# Shaping a minibinder for an anti-sigma factor antagonist

This site poses a problem of mixed chemistry. Its helices expose nonpolar leucine, valine, alanine and methionine side chains, with lysines, aspartates and small hydroxyl groups close beside them. A binder has to cover the nonpolar surface without stranding polar groups away from water or a partner. The target is an anti-sigma factor antagonist from Sphingobacteriaceae, possibly one domain of the full protein.

Target sequence: MIEIYKHENYCVLKIGKSEANLELADSLKNAVSATIEKGHIFIIVDFKQVDYVDSTFLAALVSALKEAMKHKGDIAVARLNKHIEHLFRLVRMDKVLMIFPDLPESFTGSFGRNSGGQS

The binder is a 75-residue minibinder that meets the target mainly through two helices.

Starting design: MSLEEELRRLPRYYAVAQALLALWRLIKDPEDKKYFSKMRKEFVRDFRPLYEKLKDYIPNPEEFERIIEKLEKIP

The two are predicted to dock like this:
Amino acid sequence: MIEIYKHENYCVLKIGKSEANLELADSLKNAVSATIEKGHIFIIVDFKQVDYVDSTFLAALVSALKEAMKHKGDIAVARLNKHIEHLFRLVRMDKVLMIFPDLPESFTGSFGRNSGGQS
Amino acid sequence: MSLEEELRRLPRYYAVAQALLALWRLIKDPEDKKYFSKMRKEFVRDFRPLYEKLKDYIPNPEEFERIIEKLEKIP
């Protein structure tokens, strides 16, 4: 159950379940592919409603990121709770994609804008 | 894609590889391991050729070789 919204210059994929696990992995990949097919290559996955993720969902997120990168796009995540953010850092996902505390005004890629550490 | 653009992408592939190795250590369920291994094979299928194309242009090729080999050894 992943809801897709256009927001500013990117699309939001909002996870509608409290647990993001293997059962949602295909839904995530399909939502990302569908969004890219429509020409929206900058995507933020919104974890506002998510209490728990597992490593298989994180692996699915990496697979989805690879697809976006092939189309010169990018994926970031937003609104992680403290527990999930800790897991991201533990497995170095914070080095792979941006983590936003709230949905930003714009998103055009992690390395295009943030490679120099500017804010 | 130009050589310069590919070189700019290579460090992100390395970061992803590190994350995948870290994730593998956390997976216990056999079905989850199968899902991960399939996705990891797809990633390596892209990463290995990119590294081989670029390895003479980077300062630390042995570091990349080691991490790719670790991913390739996942069952």

Every structure and every effect on binding described here comes from computation, not from measurement. Each step edits the working design, meaning the best one so far, and is compared with it.

## Step 1. Position 32

With D32L, the binder is predicted to bind far worse. Asp32, in the binder's second helix, rests on the target's Thr56 and lies near the like charge of its Asp54. Leucine removes that charge, yet the variant has no reliable placement on the target. The position may need a polar group, though the contacts cannot establish why. Asp32 stays.

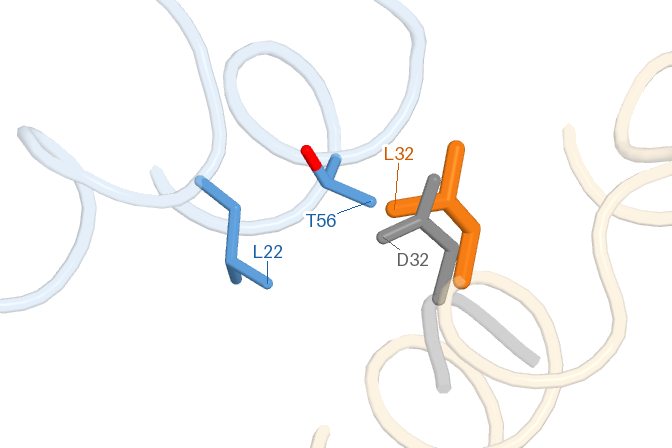
D32L beside the target's Leu22 and Thr56, with the old side chain gray, the new one orange and target residues blue. In every panel, a dashed line is a polar contact in that particular model; the discussion ignores those that don't recur across predictions.

## Step 2. Position 18

Q18W leaves predicted binding about the same. Gln18, in the first helix, only grazes the target's Arg92, and tryptophan does no more. An aromatic ring can stack against arginine, but this one seems to find no such fit. The edit is not kept.

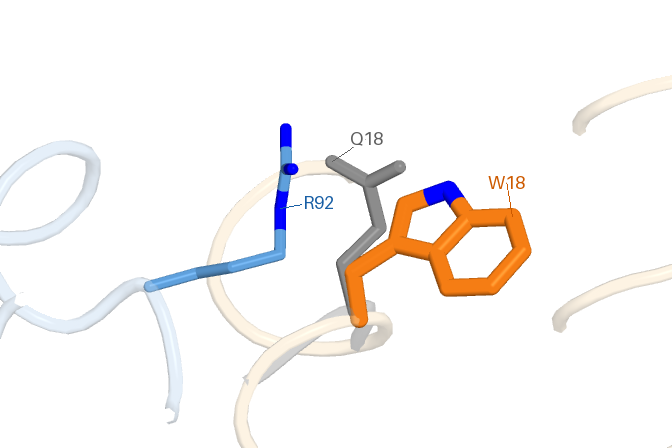
Q18W next to the target's Arg92.

## Step 3. Position 23

The L23Y variant is predicted to bind worse. Leu23, in the first helix, lies against the target's Ser55, Leu58 and Val91. Tyrosine keeps those contacts and adds hydrogen bonds to the backbone of the target's Asp54 and Ser55, but the binder's Tyr35 loses the target's Ala60. The larger ring may disturb the fit by more than its hydrogen bonds repay. Leucine remains.

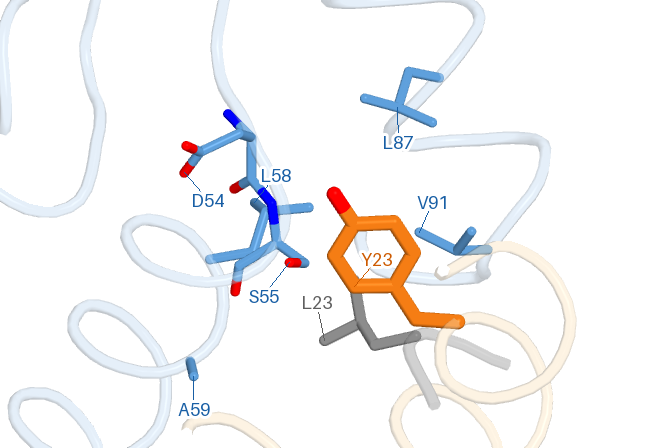
L23Y among the target's Asp54, Ser55, Leu58 and Val91.

## Step 4. Position 15

A15L is predicted to bind better, and it enters the working design. Ala15, in the first helix, sits against the target's Lys95, whereas leucine only brushes Lys95 and Val96, so the contacts do not explain the gain. One possibility is that a larger nonpolar group shelters the hydrocarbon stem of the lysine.

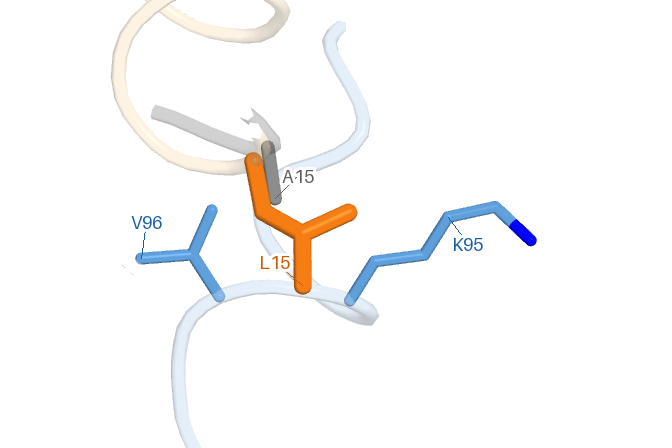
A15L near the target's Lys95 and Val96.

## Step 5. Position 19

Predicted binding is far worse after A19E. Ala19, in the first helix, lightly touches the target's Val91, Arg92, Met93 and Val96. With glutamate, no dependable complex emerges. Despite the nearby arginine, these surroundings are mostly nonpolar and probably suit neither the bulk nor the charge. Alanine is retained.

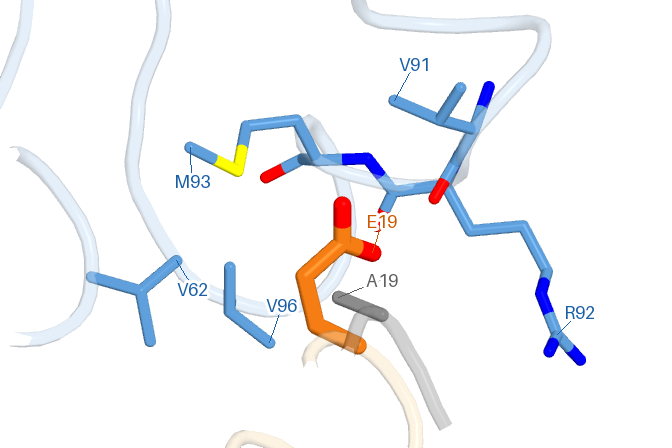
A19E facing the target's Val91, Arg92, Met93 and Val96.

## Step 6. Positions 12, 35 and 42

R12L, Y35V and E42D together are predicted to bind far worse, and all are discarded. In the first helix, Arg12 lies on the target's Leu65 and Met69, forms a salt bridge with Asp74 and hydrogen bonds to the backbone of Val96. In the second, Tyr35 covers the target's Leu22, Ala25 and Ala60, while Glu42 just reaches its Lys66. The variant's position on the target is uncertain, and this step alone cannot assign the blame.

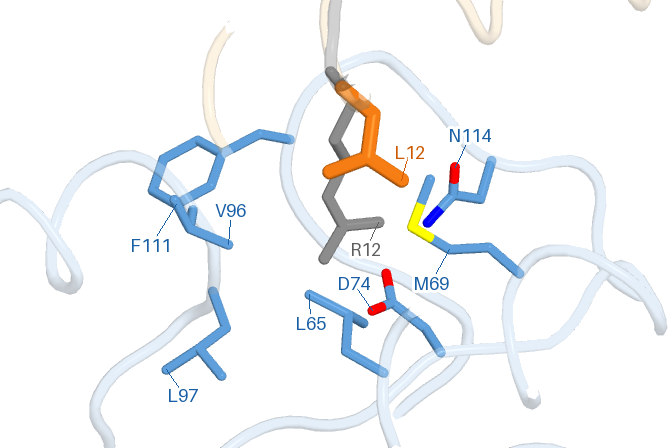
R12L, with the variant laid onto the earlier design's pose, near the target's Leu65, Met69, Asp74 and Val96.

## Step 7. Position 12

R12L alone is also predicted to bind far worse. Again there is no trustworthy pose, so this edit suffices for a collapse like that of step 6. Leucine can mimic arginine's hydrocarbon stem, but it can neither pair with the target's Asp74 nor donate a side-chain hydrogen bond to the Val96 backbone. Those polar links probably anchor the helix, and Arg12 stays.

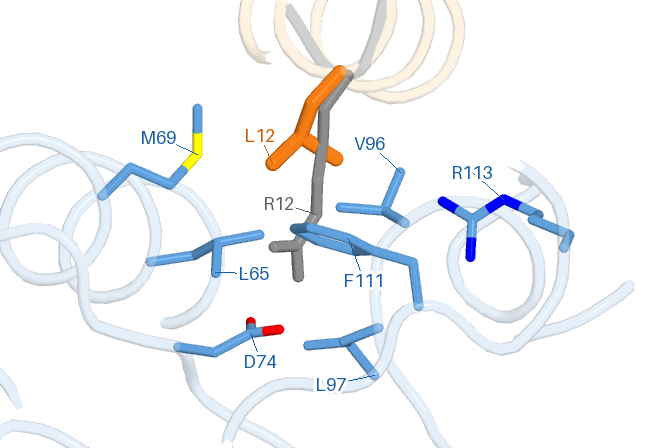
R12L beside the target's Leu65, Met69, Asp74 and Val96.

## Step 8. Position 1

M1S yields a design that is predicted to bind better, and it is carried forward. Met1, on the binder's terminal loop, leans on the target's Lys72. Serine makes no lasting contact, and the binder's Arg9 also leaves Lys72. Lost contacts do not account for an improvement, although a small polar residue may simply suit an exposed chain end.

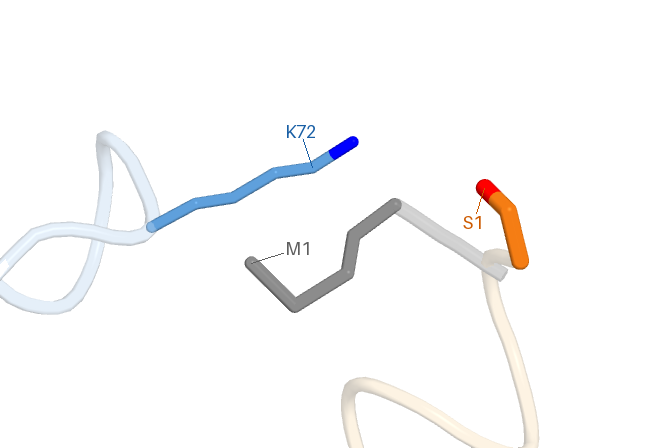
M1S, with the old binder laid onto the new pose, near the target's Lys72.

## Step 9. Position 15

With L15S, the binder is predicted to bind worse. In the current model Leu15 rests on the target's Lys95, while serine makes only glancing contact with Lys95 and Val96. Leucine has now outperformed both alanine and serine, which suggests that nonpolar bulk is useful here. It keeps its place.

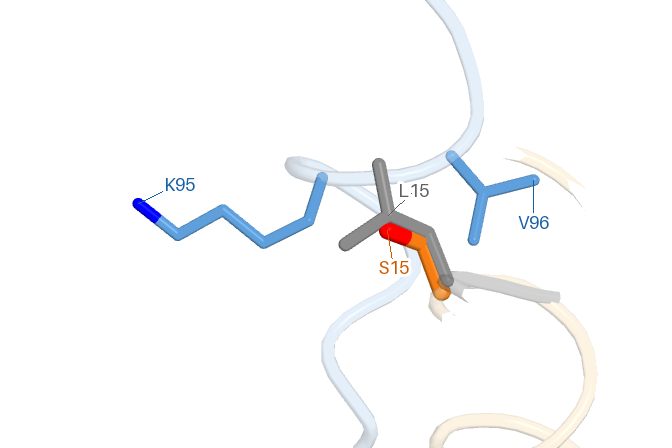
L15S alongside the target's Lys95 and Val96.

## Step 10. Positions 27, 31 and 35

The combination of I27A, E31K and Y35A is predicted to bind worse, and none is adopted. Shortening the loop residue Ile27 loosens its contact with the target's Ser55. Position 31, in the second helix, skims the target's Leu22 as either glutamate or lysine. Tyr35 spans the target's Leu22, Ala25, Thr56 and Ala60, of which alanine keeps only Leu22.

The binder's Met39 shifts from the target's Lys29 to Ala59 and Ala60, and the binder's Glu42 loses its salt bridge to Lys29. Removing the broad tyrosine ring is a plausible cause of the decline, but it is not tested alone.

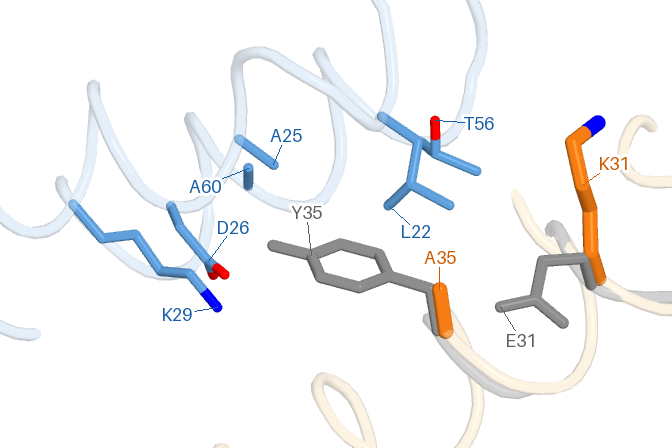
Y35A and E31K near the target's Leu22, Ala25, Thr56 and Ala60.

## Step 11. Position 43

F43W makes little difference to predicted binding. Phe43, in the second helix, lies against the target's Lys66. Tryptophan reaches Val62 as well, and the binder's Glu42 gains a backbone hydrogen bond to Lys66. There appears to be room for the larger ring but no clear reward, so phenylalanine stays.

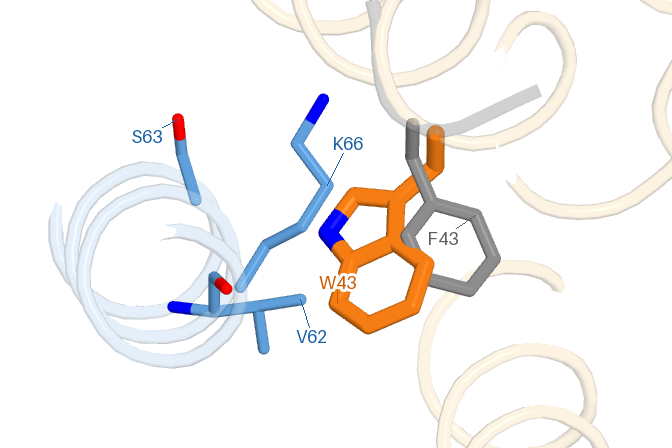
F43W beside the target's Val62, Ser63 and Lys66.

## Step 12. Positions 8, 12 and 15

A variant carrying R8Q, R12Q and L15I is predicted to bind far worse. All three lie in the first helix, where Arg8 has no regular partner, Leu15 meets the target's Lys95, and Arg12 links to its Asp74 and Val96. The variant cannot be placed with confidence and is dropped. Glutamine is shorter than arginine and uncharged, so step 7 makes R12Q the likeliest cause, without clearing the other edits.

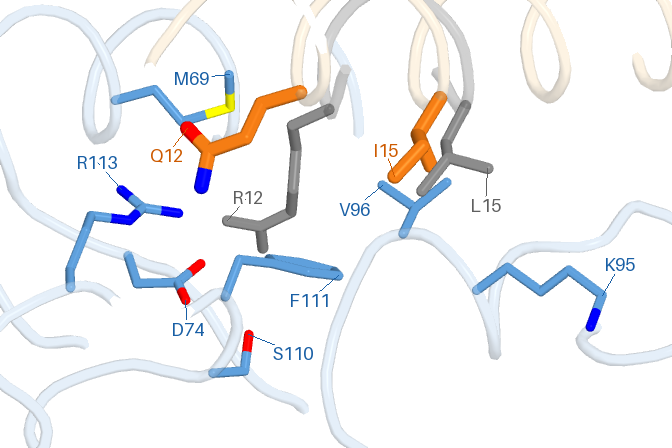
R12Q and L15I near the target's Met69, Asp74, Lys95 and Val96.

## Step 13. Position 39

After M39K, the binder is predicted to bind better, and this becomes the working design. Met39, in the second helix, touches the target's Lys29, whereas lysine settles against its Ser63. Meanwhile the binder's Phe36 leaves the target's Ala59, and the salt bridge from Glu42 to Lys29 disappears. Both side chains are long and flexible enough to shift between neighbors, but the contacts offer no clear reason for the gain.

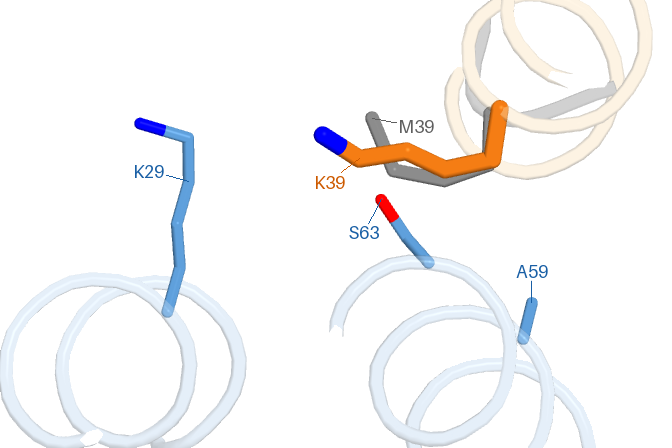
M39K among the target's Lys29, Ala59 and Ser63.

## Step 14. Positions 16 and 32

V16A and D32Q, made together, are predicted to bind better, and both are kept. In the first helix, Val16 presses on the target's Val96, while alanine only skirts Val62 and Val96. Gln32 preserves the contact with the target's Thr56 and removes the like charge near Asp54. Unlike the leucine of step 1, it does so while remaining polar.

The binder's Tyr13, Ala19 and Leu20 gain contacts with the target's Lys66, Met93 and Ala59, respectively, though its Phe43 loses Lys66. Closer seating of the first helix and relief of repulsion may each help, but their shares cannot be separated.

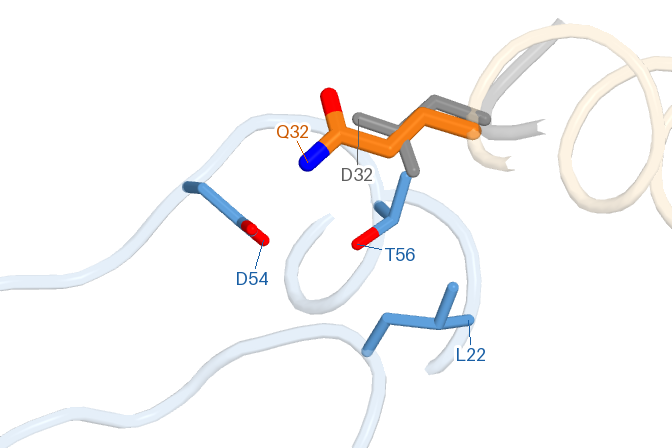
D32Q beside the target's Leu22, Asp54 and Thr56.

## Step 15. Position 46

With D46Y, predicted binding is essentially unchanged. Asp46, in the second helix, forms salt bridges with the target's Lys66 and Lys70. Tyrosine gives these up but still lies against both lysines. Elsewhere, the binder's Arg9 meets the target's Lys72 and hydrogen bonds to the backbone of Lys72 and Gly73. The gains may offset the losses, or the exposed salt bridges may be worth little. Aspartate is retained.

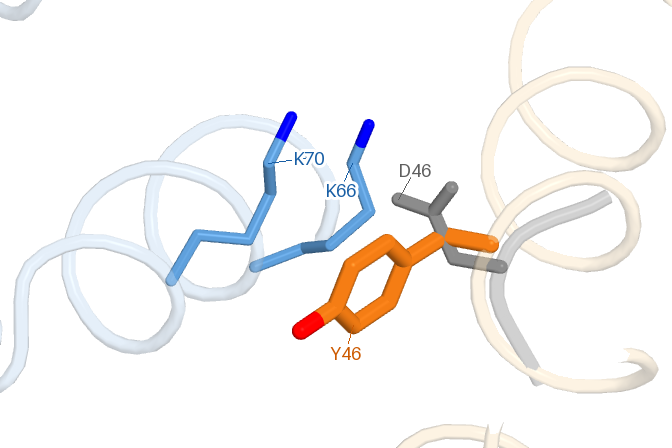
D46Y against the target's Lys66 and Lys70.

## Step 16. Positions 12, 18 and 42

R12H, Q18H and E42N give a design that is predicted to bind far worse, so they are set aside. The binder adopts a different pose. Arg12's links to the target's Met69, Asp74, Val96 and Phe111 are gone, and His12 lies instead on the target's Gly39 and His40. Gln18 hydrogen bonds to the target's Arg92 in the working design and Glu42 grazes its Ser63 and Lys66, but neither replacement holds a partner. Histidine is short and usually neutral, so the result is consistent with losing the anchor, although R12H is not isolated.

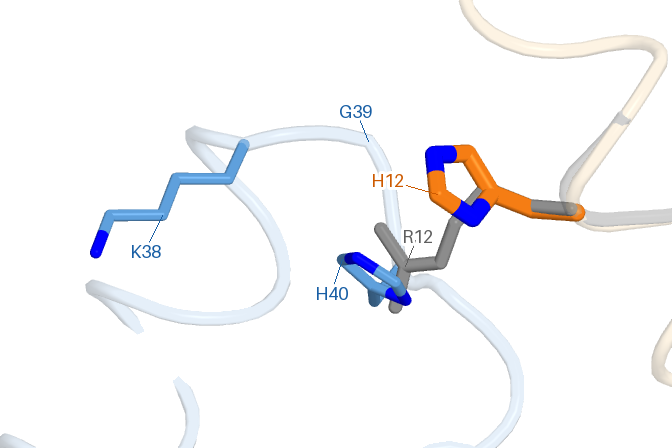
R12H, with the old binder laid onto the new pose, near the target's Lys38, Gly39 and His40.

## Step 17. Positions 27, 29 and 39

With I27V, D29G and K39M, the binder is predicted to bind better, and all three carry forward. In the binder's loop, valine touches the target's Ser55 more lightly than isoleucine, and position 29 has no steady partner as aspartate or glycine. Lys39 by now only brushes the target's Lys29 and Ser63, while the restored methionine lies across Lys29, Ala59 and Ala60.

The binder's Leu23 gains a backbone hydrogen bond to the target's Ser55, and its Tyr35 meets and hydrogen bonds to the target's Asp26. Its Glu31 loses the target's Leu22. Glycine may let the loop relax, but no edit can be credited alone. Given step 13, methionine cannot be called generally superior to lysine.

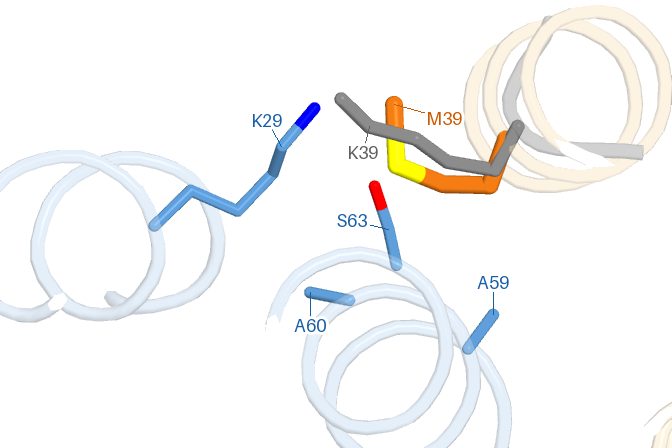
K39M among the target's Lys29, Ala59, Ala60 and Ser63.

## Step 18. Position 22

A22L is predicted to bind about as well as the working design. Ala22, in the first helix, sits on the target's Val91, and leucine extends to Arg92 too. The binder's Glu5 gains a salt bridge to the target's Lys72, and its Arg12 a hydrogen bond to the target's Ser110. These additions bring no clear benefit, perhaps because they lie at the exposed rim. Alanine stays.

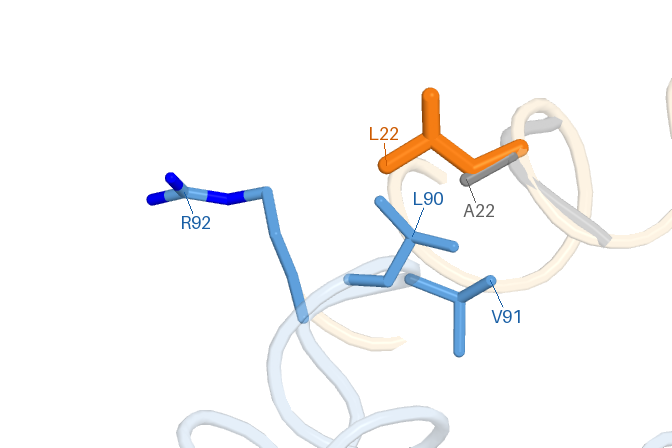
A22L near the target's Leu90, Val91 and Arg92.

## What this target asks of a binder

The best design is the one from step 17. It carries M1S, A15L, V16A, I27V, D29G and D32Q, with position 39 back at methionine. It is predicted to bind far better than the starting design, and its interface is modelled with confidence.

Final design: SSLEEELRRLPRYYLAAQALLALWRLVKGPEQKKYFSKMRKEFVRDFRPLYEKLKDYIPNPEEFERIIEKLEKIP

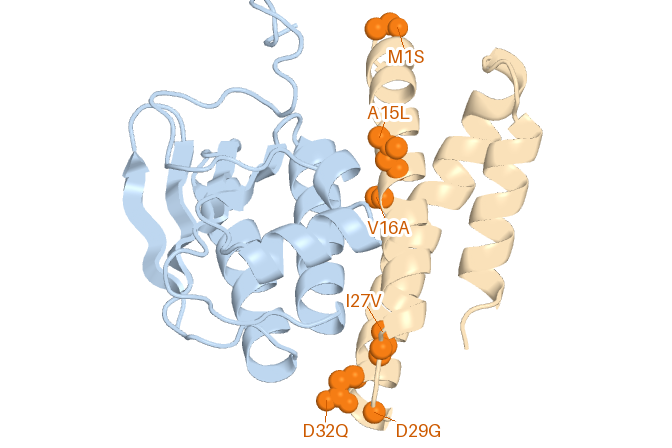
The whole final complex, with the target pale blue, the binder pale orange and the side chains that differ from the start as orange spheres.

The predictions most clearly favor arginine at binder position 12, bridging the target's Asp74 and Val96 backbone while lying on its Met69. Every variant without it is predicted to bind far worse. Along the same helix, they favor leucine at 15 against the target's Lys95, alanine at 19 against its Met93, and leucine at 23 against its Leu58 and Val91. The binder's Leu20 covers the target's Ala59 and Val62, but is untested.

On the second helix, the favored design has a neutral polar residue at 32 beside the target's Thr56 and a tyrosine at 35 over its Leu22, Ala25 and Asp26, although support for both comes partly or wholly from combined edits. Position 39 accepts a long, flexible side chain whose best identity may depend on its surroundings. The binder's Phe36 and Phe43 add nonpolar cover, and its Glu42 and Asp46 pair with target lysines, though the charge at 46 appears replaceable.

The predictions argue against glutamate at 19, leucine at 32, serine at 15 and tyrosine at 23. Larger side chains at 18, 22, 43 and 46 bring no clear predicted gain, so extra contacts alone are a poor guide to improving this interface.